# Mutating a minibinder against an Anaerolineae response regulator

The target was a two-component system response regulator from Anaerolineae, possibly a single domain of the full protein. The binding site comprised a helix bearing hydrophobic and arginine side chains, together with neighboring polar loops.

Target sequence: MVHDMAPVKPISVLYIEDNFINVRLVRRMLRQTTYEVAWAESVQAGIDAALDEHPDIFILDMHIPEVSGYDALKLIKEDDALKRIPVIVLTADPSEILREKCVALGVDDYQFKPVSRQRLLQSLNQISKKRA

Starting minibinder, 64 residues: VSGGITVDELYYPILLFAIAVDELQKELGAKEVRRRYPKAFERVEELFKELGRLEEEARRRAAQ

Structure prediction before any mutation:
């Protein structure tokens, strides 16, 4: 019986983003890596998925309709089941006030769009090594 | 050698289009943007298919 010969488990990334083109780009950047990207198109869908599946890392877009990305970040950081999950913020918003607020909530990285493959992988790899 | 579009050069227009869609969805919501501009999203799908074709061809050449 083959029991302990399973492949190395992928690192699950939950990407909360309403623009599927961005999702396609990030999935492409992370092909052939240990990172597997699940997509949630709304904050509520993302929170529900995270409570059910317990992802290893969040990637959060700050420009999600209905609930601001900052409010989504607060929900994550205030929830005892989710607050320990690292968060990478992706934003097109140049606001220094928003950056300072996110840093104060303890995000693990804050990146400006358009997404750089090199920078995204560097951040994910650094977060993953910390948690190992 | 050839004067064809590279993989990186094809990524750039897709990135610019993604930014424009971010702005539209901020204003109208994702559902409405998809409903209003179906041809634009079809063209983006064509760009992703062409990107995949170029990446696959490059991979096959490297394996030979």
């Amino acid at each position: 019986m083959v029991h302990d010969m399973a492949p190395v488990k992928p690192i699950s990334v939950l990407y909360i983003e309403d623009n599927f083109i961005n999702v396609r780009l990030v999935r492409r950047m992370l092909r052939q890596t240990t990172y597997e990207v699940a997509w949630a198109e709304s904050v509520q869908a993302g929170i529900d998925a995270a409570l059910d599946e317990h992802p290893d890392i969040f990637i959060l877009d700050m420009h999600i309709p209905e609930v601001s990305g900052y409010d989504a970040l607060k929900l994550i950081k205030e929830d005892d089941a989710l607050k320990r999950i690292p968060v990478i913020v992706l934003t097109a918003d140049p606001s220094e006030i928003l950056r300072e607020k996110c840093v104060a909530l303890g995000v693990d990285d804050y990146q400006f769009k358009p997404v750089s493959r090199q920078r995204l992988l560097q951040s994910l790899n650094q977060i993953s090594k910390k948690r190992a | 050698v050839s004067g064809g579009i590279t993989v990186d050069e094809l990524y750039y227009p897709i990135l610019l289009f993604a930014i424009a869609v971010d702005e539209l969805q901020k204003e109208l919501g994702a559902k409405e943007v998809r409903r209003r501009y179906p041809k634009a999203f079809e063209r983006v799908e064509e760009l992703f298919k062409e990107l995949g074709r170029l990446e696959e061809e490059a991979r096959r050449r490297a394996a030979q």

All structures and binding outcomes were computational predictions, and none was measured in the laboratory. In the starting model, the binder's first and third helices packed around target Ile21 and Leu25, with polar contacts on either side. Each candidate was made from, and compared with, the best design so far.

## I14M/A18S/D22S

Following I14M/A18S/D22S, the binder was predicted to bind far less tightly, with no reliable pose. Binder Ile14 and Ala18 had packed on target Leu25 and Ile21, while binder Asp22 had bonded to target Asn19, Asn22 and Lys113. Serine lacks aspartate's charge and reach, but the three effects could not be separated.

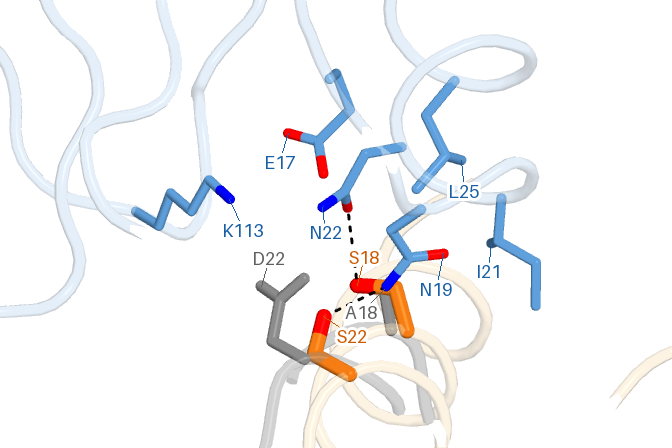
A18S and D22S near target Asn19, Ile21 and Lys113, with old side chains gray, new ones orange and target residues blue. Throughout, dashed lines are the polar contacts of just the one model drawn; a bond that most other predictions lack is treated as absent in the text.

## E45Q

The candidate bearing E45Q was predicted to stick far worse than the starting design and could not be placed confidently. Glu45, on the binder's third helix, had formed a salt bridge with target Arg24. Glutamine is similar in size but neutral, suggesting that the charge mattered.

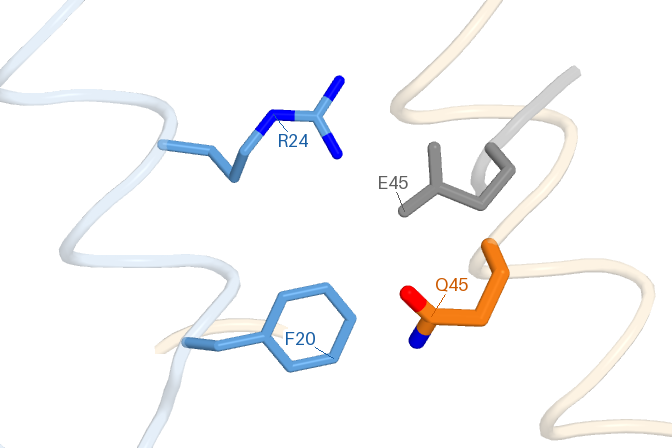
E45Q, laid onto the earlier pose, beside target Phe20 and Arg24.

## I14V/A18N/F48Y

Under I14V/A18N/F48Y, the predicted interface became far weaker and its geometry uncertain. Binder Ile14, Ala18 and Phe48 had together covered target Ile21 and Leu25. Shortening one side chain and adding polar groups to the others may have disrupted this hydrophobic patch.

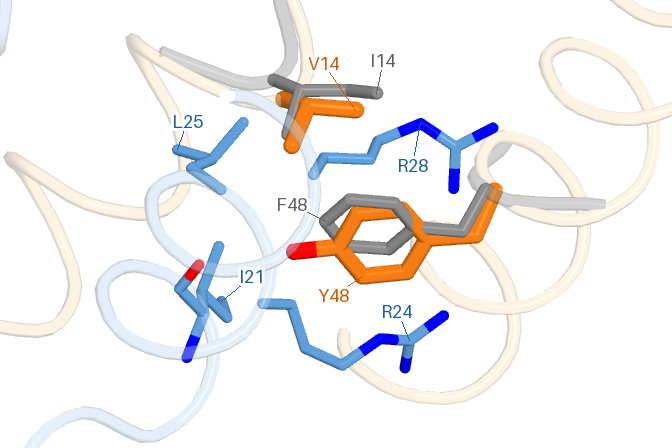
F48Y and I14V, laid onto the earlier pose, near target Ile21, Leu25 and Arg28.

## E55Q

Following E55Q, the binder was expected to bind less tightly, and no dependable pose emerged. Binder Glu55 had paired with target Arg28. Neutralizing it probably cost that attraction, though the penalty was smaller than at position 45.

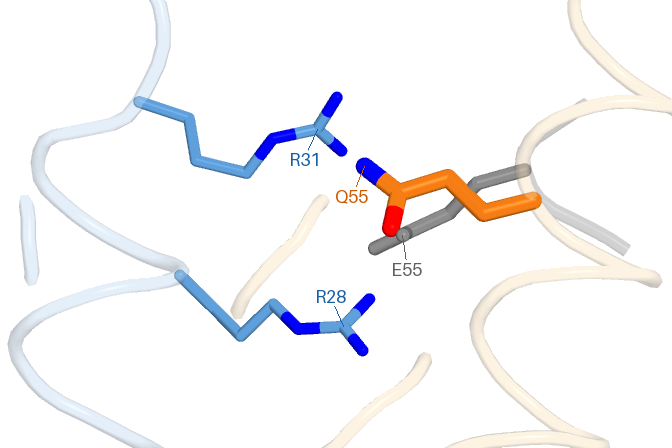
E55Q beside target Arg28 and Arg31.

## Y11S/D22N/Q25L

The Y11S/D22N/Q25L candidate was predicted to adhere far worse, without a settled binding mode. Binder Tyr11 had rested on target Leu25, Asp22 had paired with target Lys113, and Gln25 had hydrogen-bonded to target Asp18. The mutations removed a ring, a charge and a hydrogen-bonding group, any of which could have contributed.

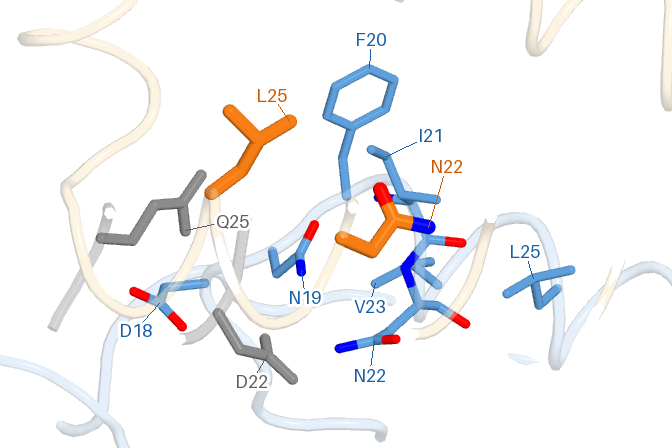
D22N and Q25L, laid onto the earlier pose, near target Asp18, Asn19 and Asn22.

## F48L

Under F48L, the modelled interface was about as strong as before. Binder Phe48 had spanned target Ile21, Arg24, Leu25 and Arg28, whereas leucine reached only Arg24. Binder Glu45 gained packing on target Phe20, but the contacts did not clearly explain the tolerance. Phe48 was retained.

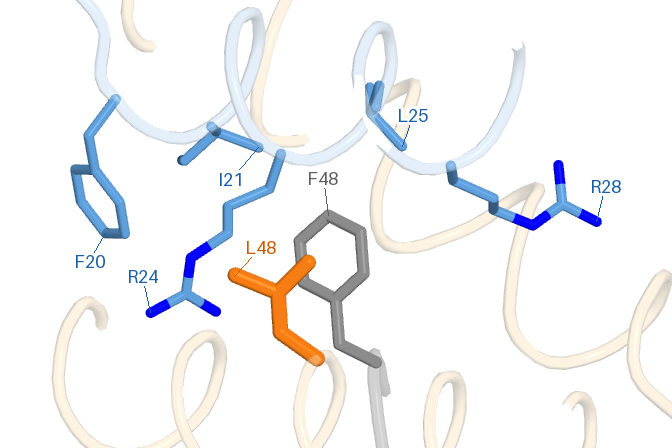
F48L among target Ile21, Arg24, Leu25 and Arg28.

## F48V

With F48V, predicted binding was far less tight and the pose was unresolved. Valine, shorter than leucine and less suited to helices, probably could not bridge the gap from binder position 48 to the target helix.

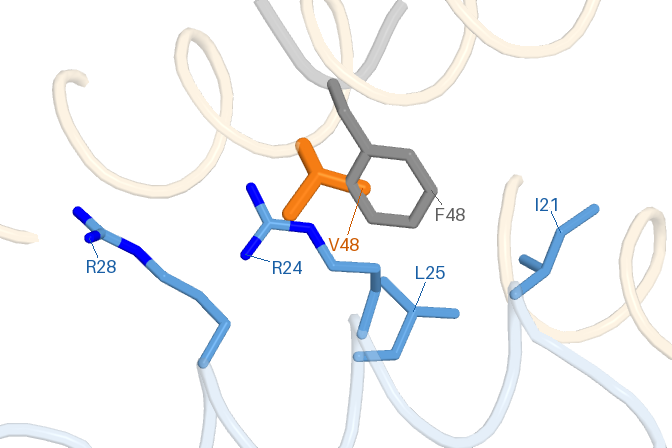
F48V facing target Ile21, Arg24, Leu25 and Arg28.

## I14F

The binder bearing I14F was predicted to stick better and became the best design so far. Phe14, on its first helix, packed on target Leu25 as isoleucine had. Binder Tyr11 moved from Leu25 to target Met29, and binder Asp8 gained a salt bridge with target Arg117. The larger ring may have helped by shifting how the helix sat.

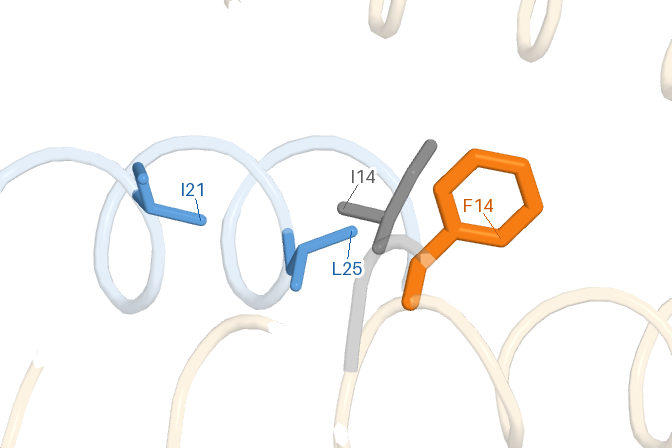
I14F beside target Ile21 and Leu25.

## F14Y/L15D/F17L

Under F14Y/L15D/F17L, the computed interface became far weaker, with no trustworthy pose. Binder Phe14 had contacted target Leu25, Leu15 had lain against target Leu25, Met29 and Pro114, and Phe17 had only grazed target Ile21. Burying an aspartate among nonpolar residues was a plausible cause, but was not tested alone.

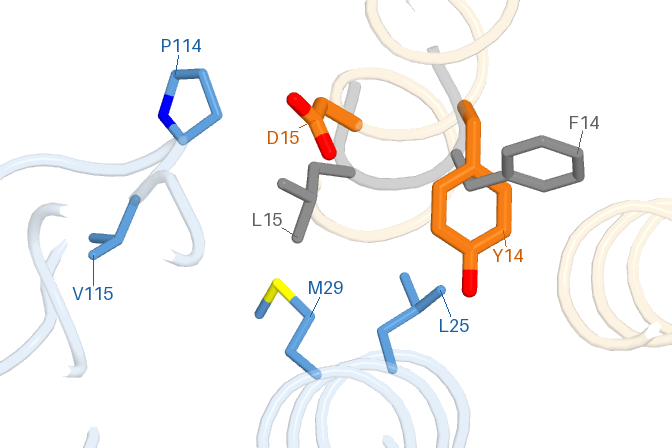
L15D and F14Y, laid onto the earlier pose, near target Leu25, Met29 and Pro114.

## R59E

Following R59E, the binder was predicted to bind about as tightly as the best design so far. Arg59, on its third helix, had sat near the like charge of target Arg31, and glutamate formed a salt bridge there instead. Solvent exposure may have limited the value of this pairing. The candidate was not kept.

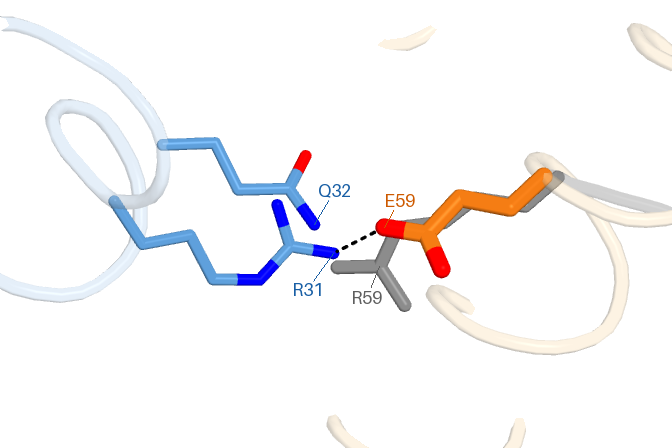
R59E beside target Arg31 and Gln32.

## F14I/L15N/R59E

The F14I/L15N/R59E candidate was predicted to hold the target better and was carried forward. Binder Asn15 kept leucine's packing on target Leu25 and Pro114 and added a hydrogen bond to the target Val115 backbone. The restored Ile14 packed on Leu25, and Glu59 engaged target Arg31 and Gln32. Because R59E alone had made little difference, the new backbone bond was a possible explanation, although no candidate isolated it.

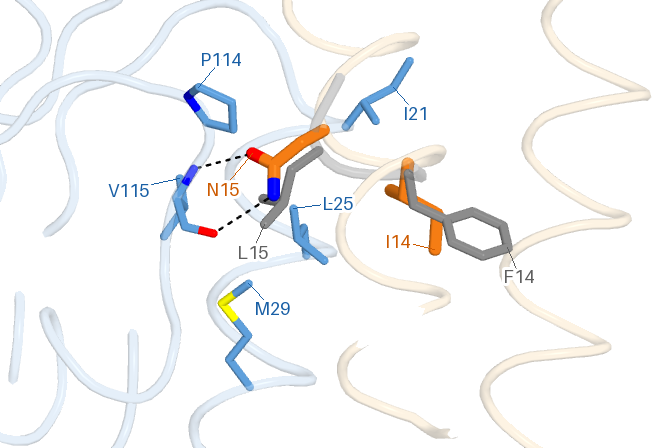
L15N and F14I near target Leu25, Pro114 and Val115.

## V44L/F48I/E59V

Under V44L/F48I/E59V, the predicted interface weakened. Binder Leu44 still touched target Ile21, but Ile48 kept only target Arg24 of phenylalanine's partners, and Val59 lost target Arg31 and Gln32. Leucine at 48 had shed the same contacts harmlessly, so that loss alone was an incomplete explanation.

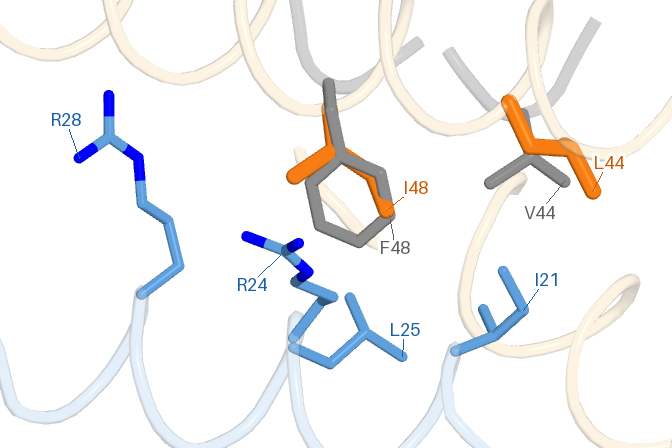
F48I and V44L near target Ile21, Arg24 and Leu25.

## D22N

Following D22N, the binder was expected to bind far less tightly. Binder Asn22 retained a hydrogen bond to target Asn19 but lost the one to target Asn22 and the salt bridge with target Lys113. Those interactions apparently outweighed any repulsion between the aspartate and nearby target Glu17 and Asp61.

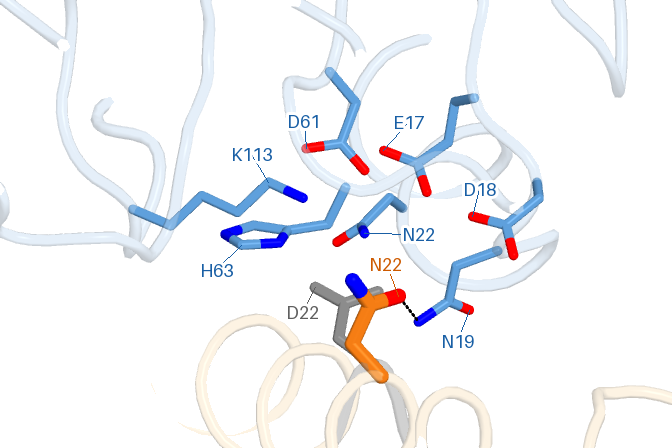
D22N among target Glu17, Asn19, Asn22, Asp61 and Lys113.

## V44A

The binder bearing V44A was predicted to stick better and became the best design so far. Ala44, on its third helix, still packed on target Ile21. On the first helix, Val7 gained contact with target Arg117 and Asp8 a hydrogen bond to target Ser116, while Ile14 left target Leu25. Alanine may have eased the fit or stabilized the helix; the local contact did not explain the gain.

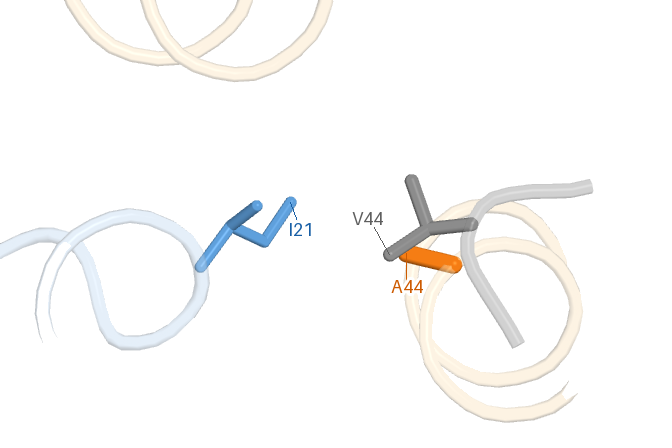
V44A beside target Ile21.

## F48Y

Under F48Y, the modelled interface became weaker. Binder Tyr48 preserved the packing on target Ile21, Arg24 and Leu25 and added hydrogen bonds to the Ile21 and Leu25 backbone. These may not have repaid the cost of burying a hydroxyl against a helix whose backbone was already hydrogen-bonded.

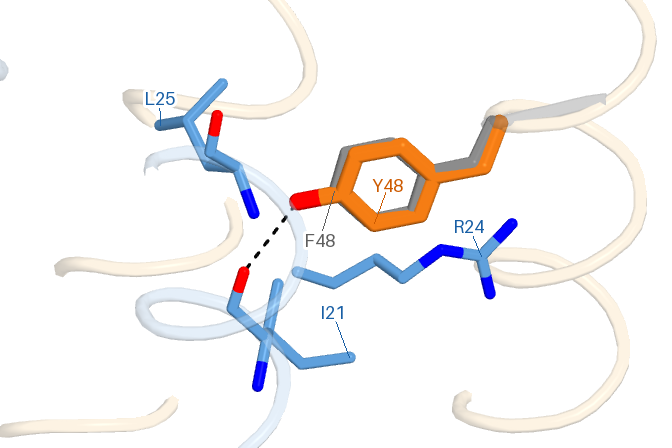
F48Y against target Ile21, Arg24 and Leu25.

## D8L

With D8L, predicted binding was far less tight. Asp8, early in the binder's first helix, had hydrogen-bonded to target Ser116 and the Arg117 backbone. Leucine made no stable contact, and neighboring binder Val7 also lost Arg117, suggesting that the aspartate anchored this end.

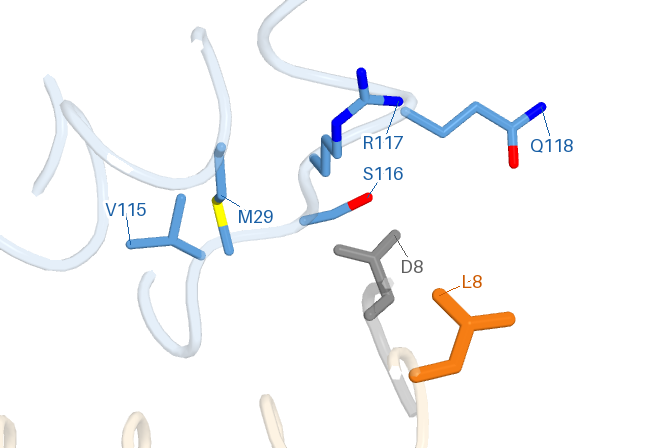
D8L near target Ser116, Arg117 and Gln118.

## F41D/E56I/E59A

The F41D/E56I/E59A candidate was predicted to adhere far worse. Binder Phe41 had packed on target Ile21, whereas aspartate only brushed target Arg24. Binder Ile56 and Ala59 lost the glutamates' salt bridges with target Arg28 and Arg31. Both the packing and the charge losses could have contributed.

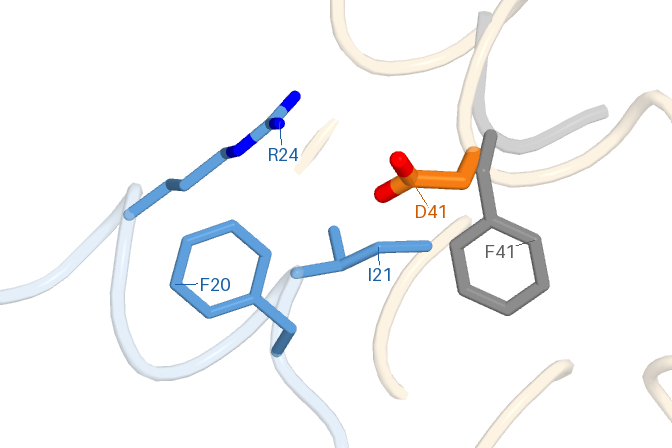
F41D near target Phe20, Ile21 and Arg24.

## Y11N

Under Y11N, the computed interface weakened. Binder Asn11 still touched target Leu25 and hydrogen-bonded to target Arg28, but lacked tyrosine's packing against that arginine. Binder Glu56 also lost its salt bridge with Arg28, so the ring may have helped position it.

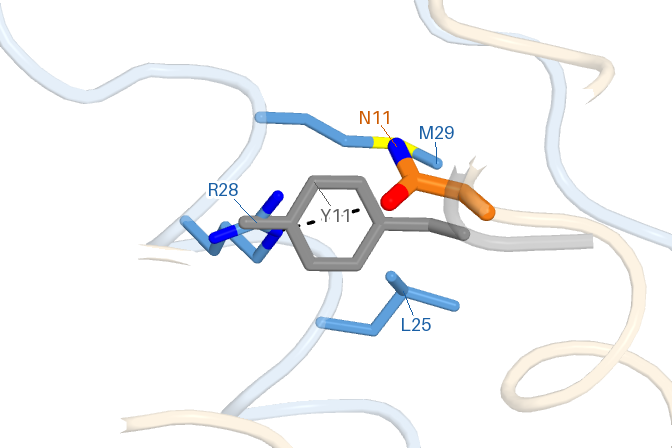
Y11N near target Leu25, Arg28 and Met29.

## D8R/A18G/Q25K

Following D8R/A18G/Q25K, the binder was predicted to bind far less tightly. Binder Arg8 lost the hold on target Ser116 and Arg117. Gly18 kept its backbone bond to target Asn19 but no longer packed on target Ile21, and Lys25 replaced glutamine's hydrogen bonds to target Asp18 with a salt bridge. The result was consistent with D8L, but the helix-destabilizing glycine or the lysine could also have contributed.

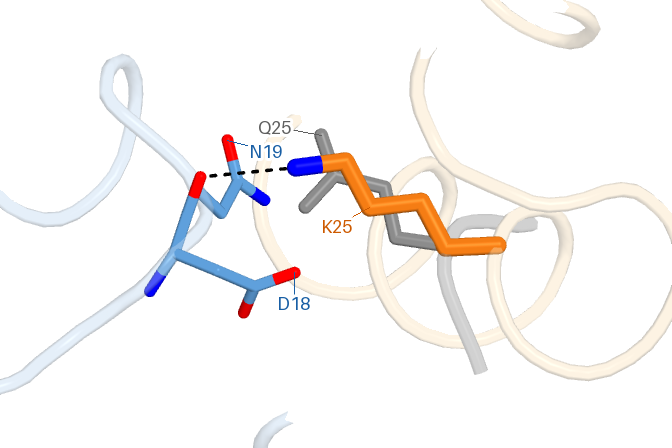
Q25K beside target Asp18 and Asn19.

## Final design and interface requirements

The best design overall carried L15N/V44A/R59E, with position 14 returned to isoleucine. It was predicted to bind far better than the starting design, through a confidently modelled interface.

Final sequence: VSGGITVDELYYPINLFAIAVDELQKELGAKEVRRRYPKAFERAEELFKELGRLEEEAERRAAQ

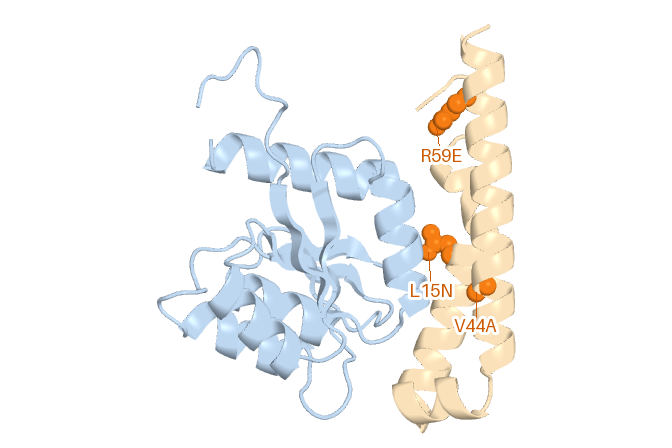
The final complex, with the target pale blue, the binder pale orange and side chains differing from the start as orange spheres.

The predictions favored nonpolar cover over target Ile21 and Leu25. At binder position 48, phenylalanine or leucine served, whereas valine and tyrosine were poorer. Alanine was preferred to valine at 44, and tyrosine to asparagine at 11. Binder Ala18 and Phe41 completed the packing, although neither was mutated alone.

Around this patch, the predictions favored acidic binder residues: Asp22 facing target Lys113, Glu45 facing Arg24, Glu55 facing Arg28, and Asp8 at Ser116 and Arg117. The first three did not tolerate even their neutral amides, and leucine at 8 was strongly disfavored. Support was less direct for binder Asn15 at the target Val115 backbone and for Glu59 at target Arg31. The main changes to avoid were removing the acidic anchors and introducing polar groups against the hydrophobic center, even where they added a modelled hydrogen bond.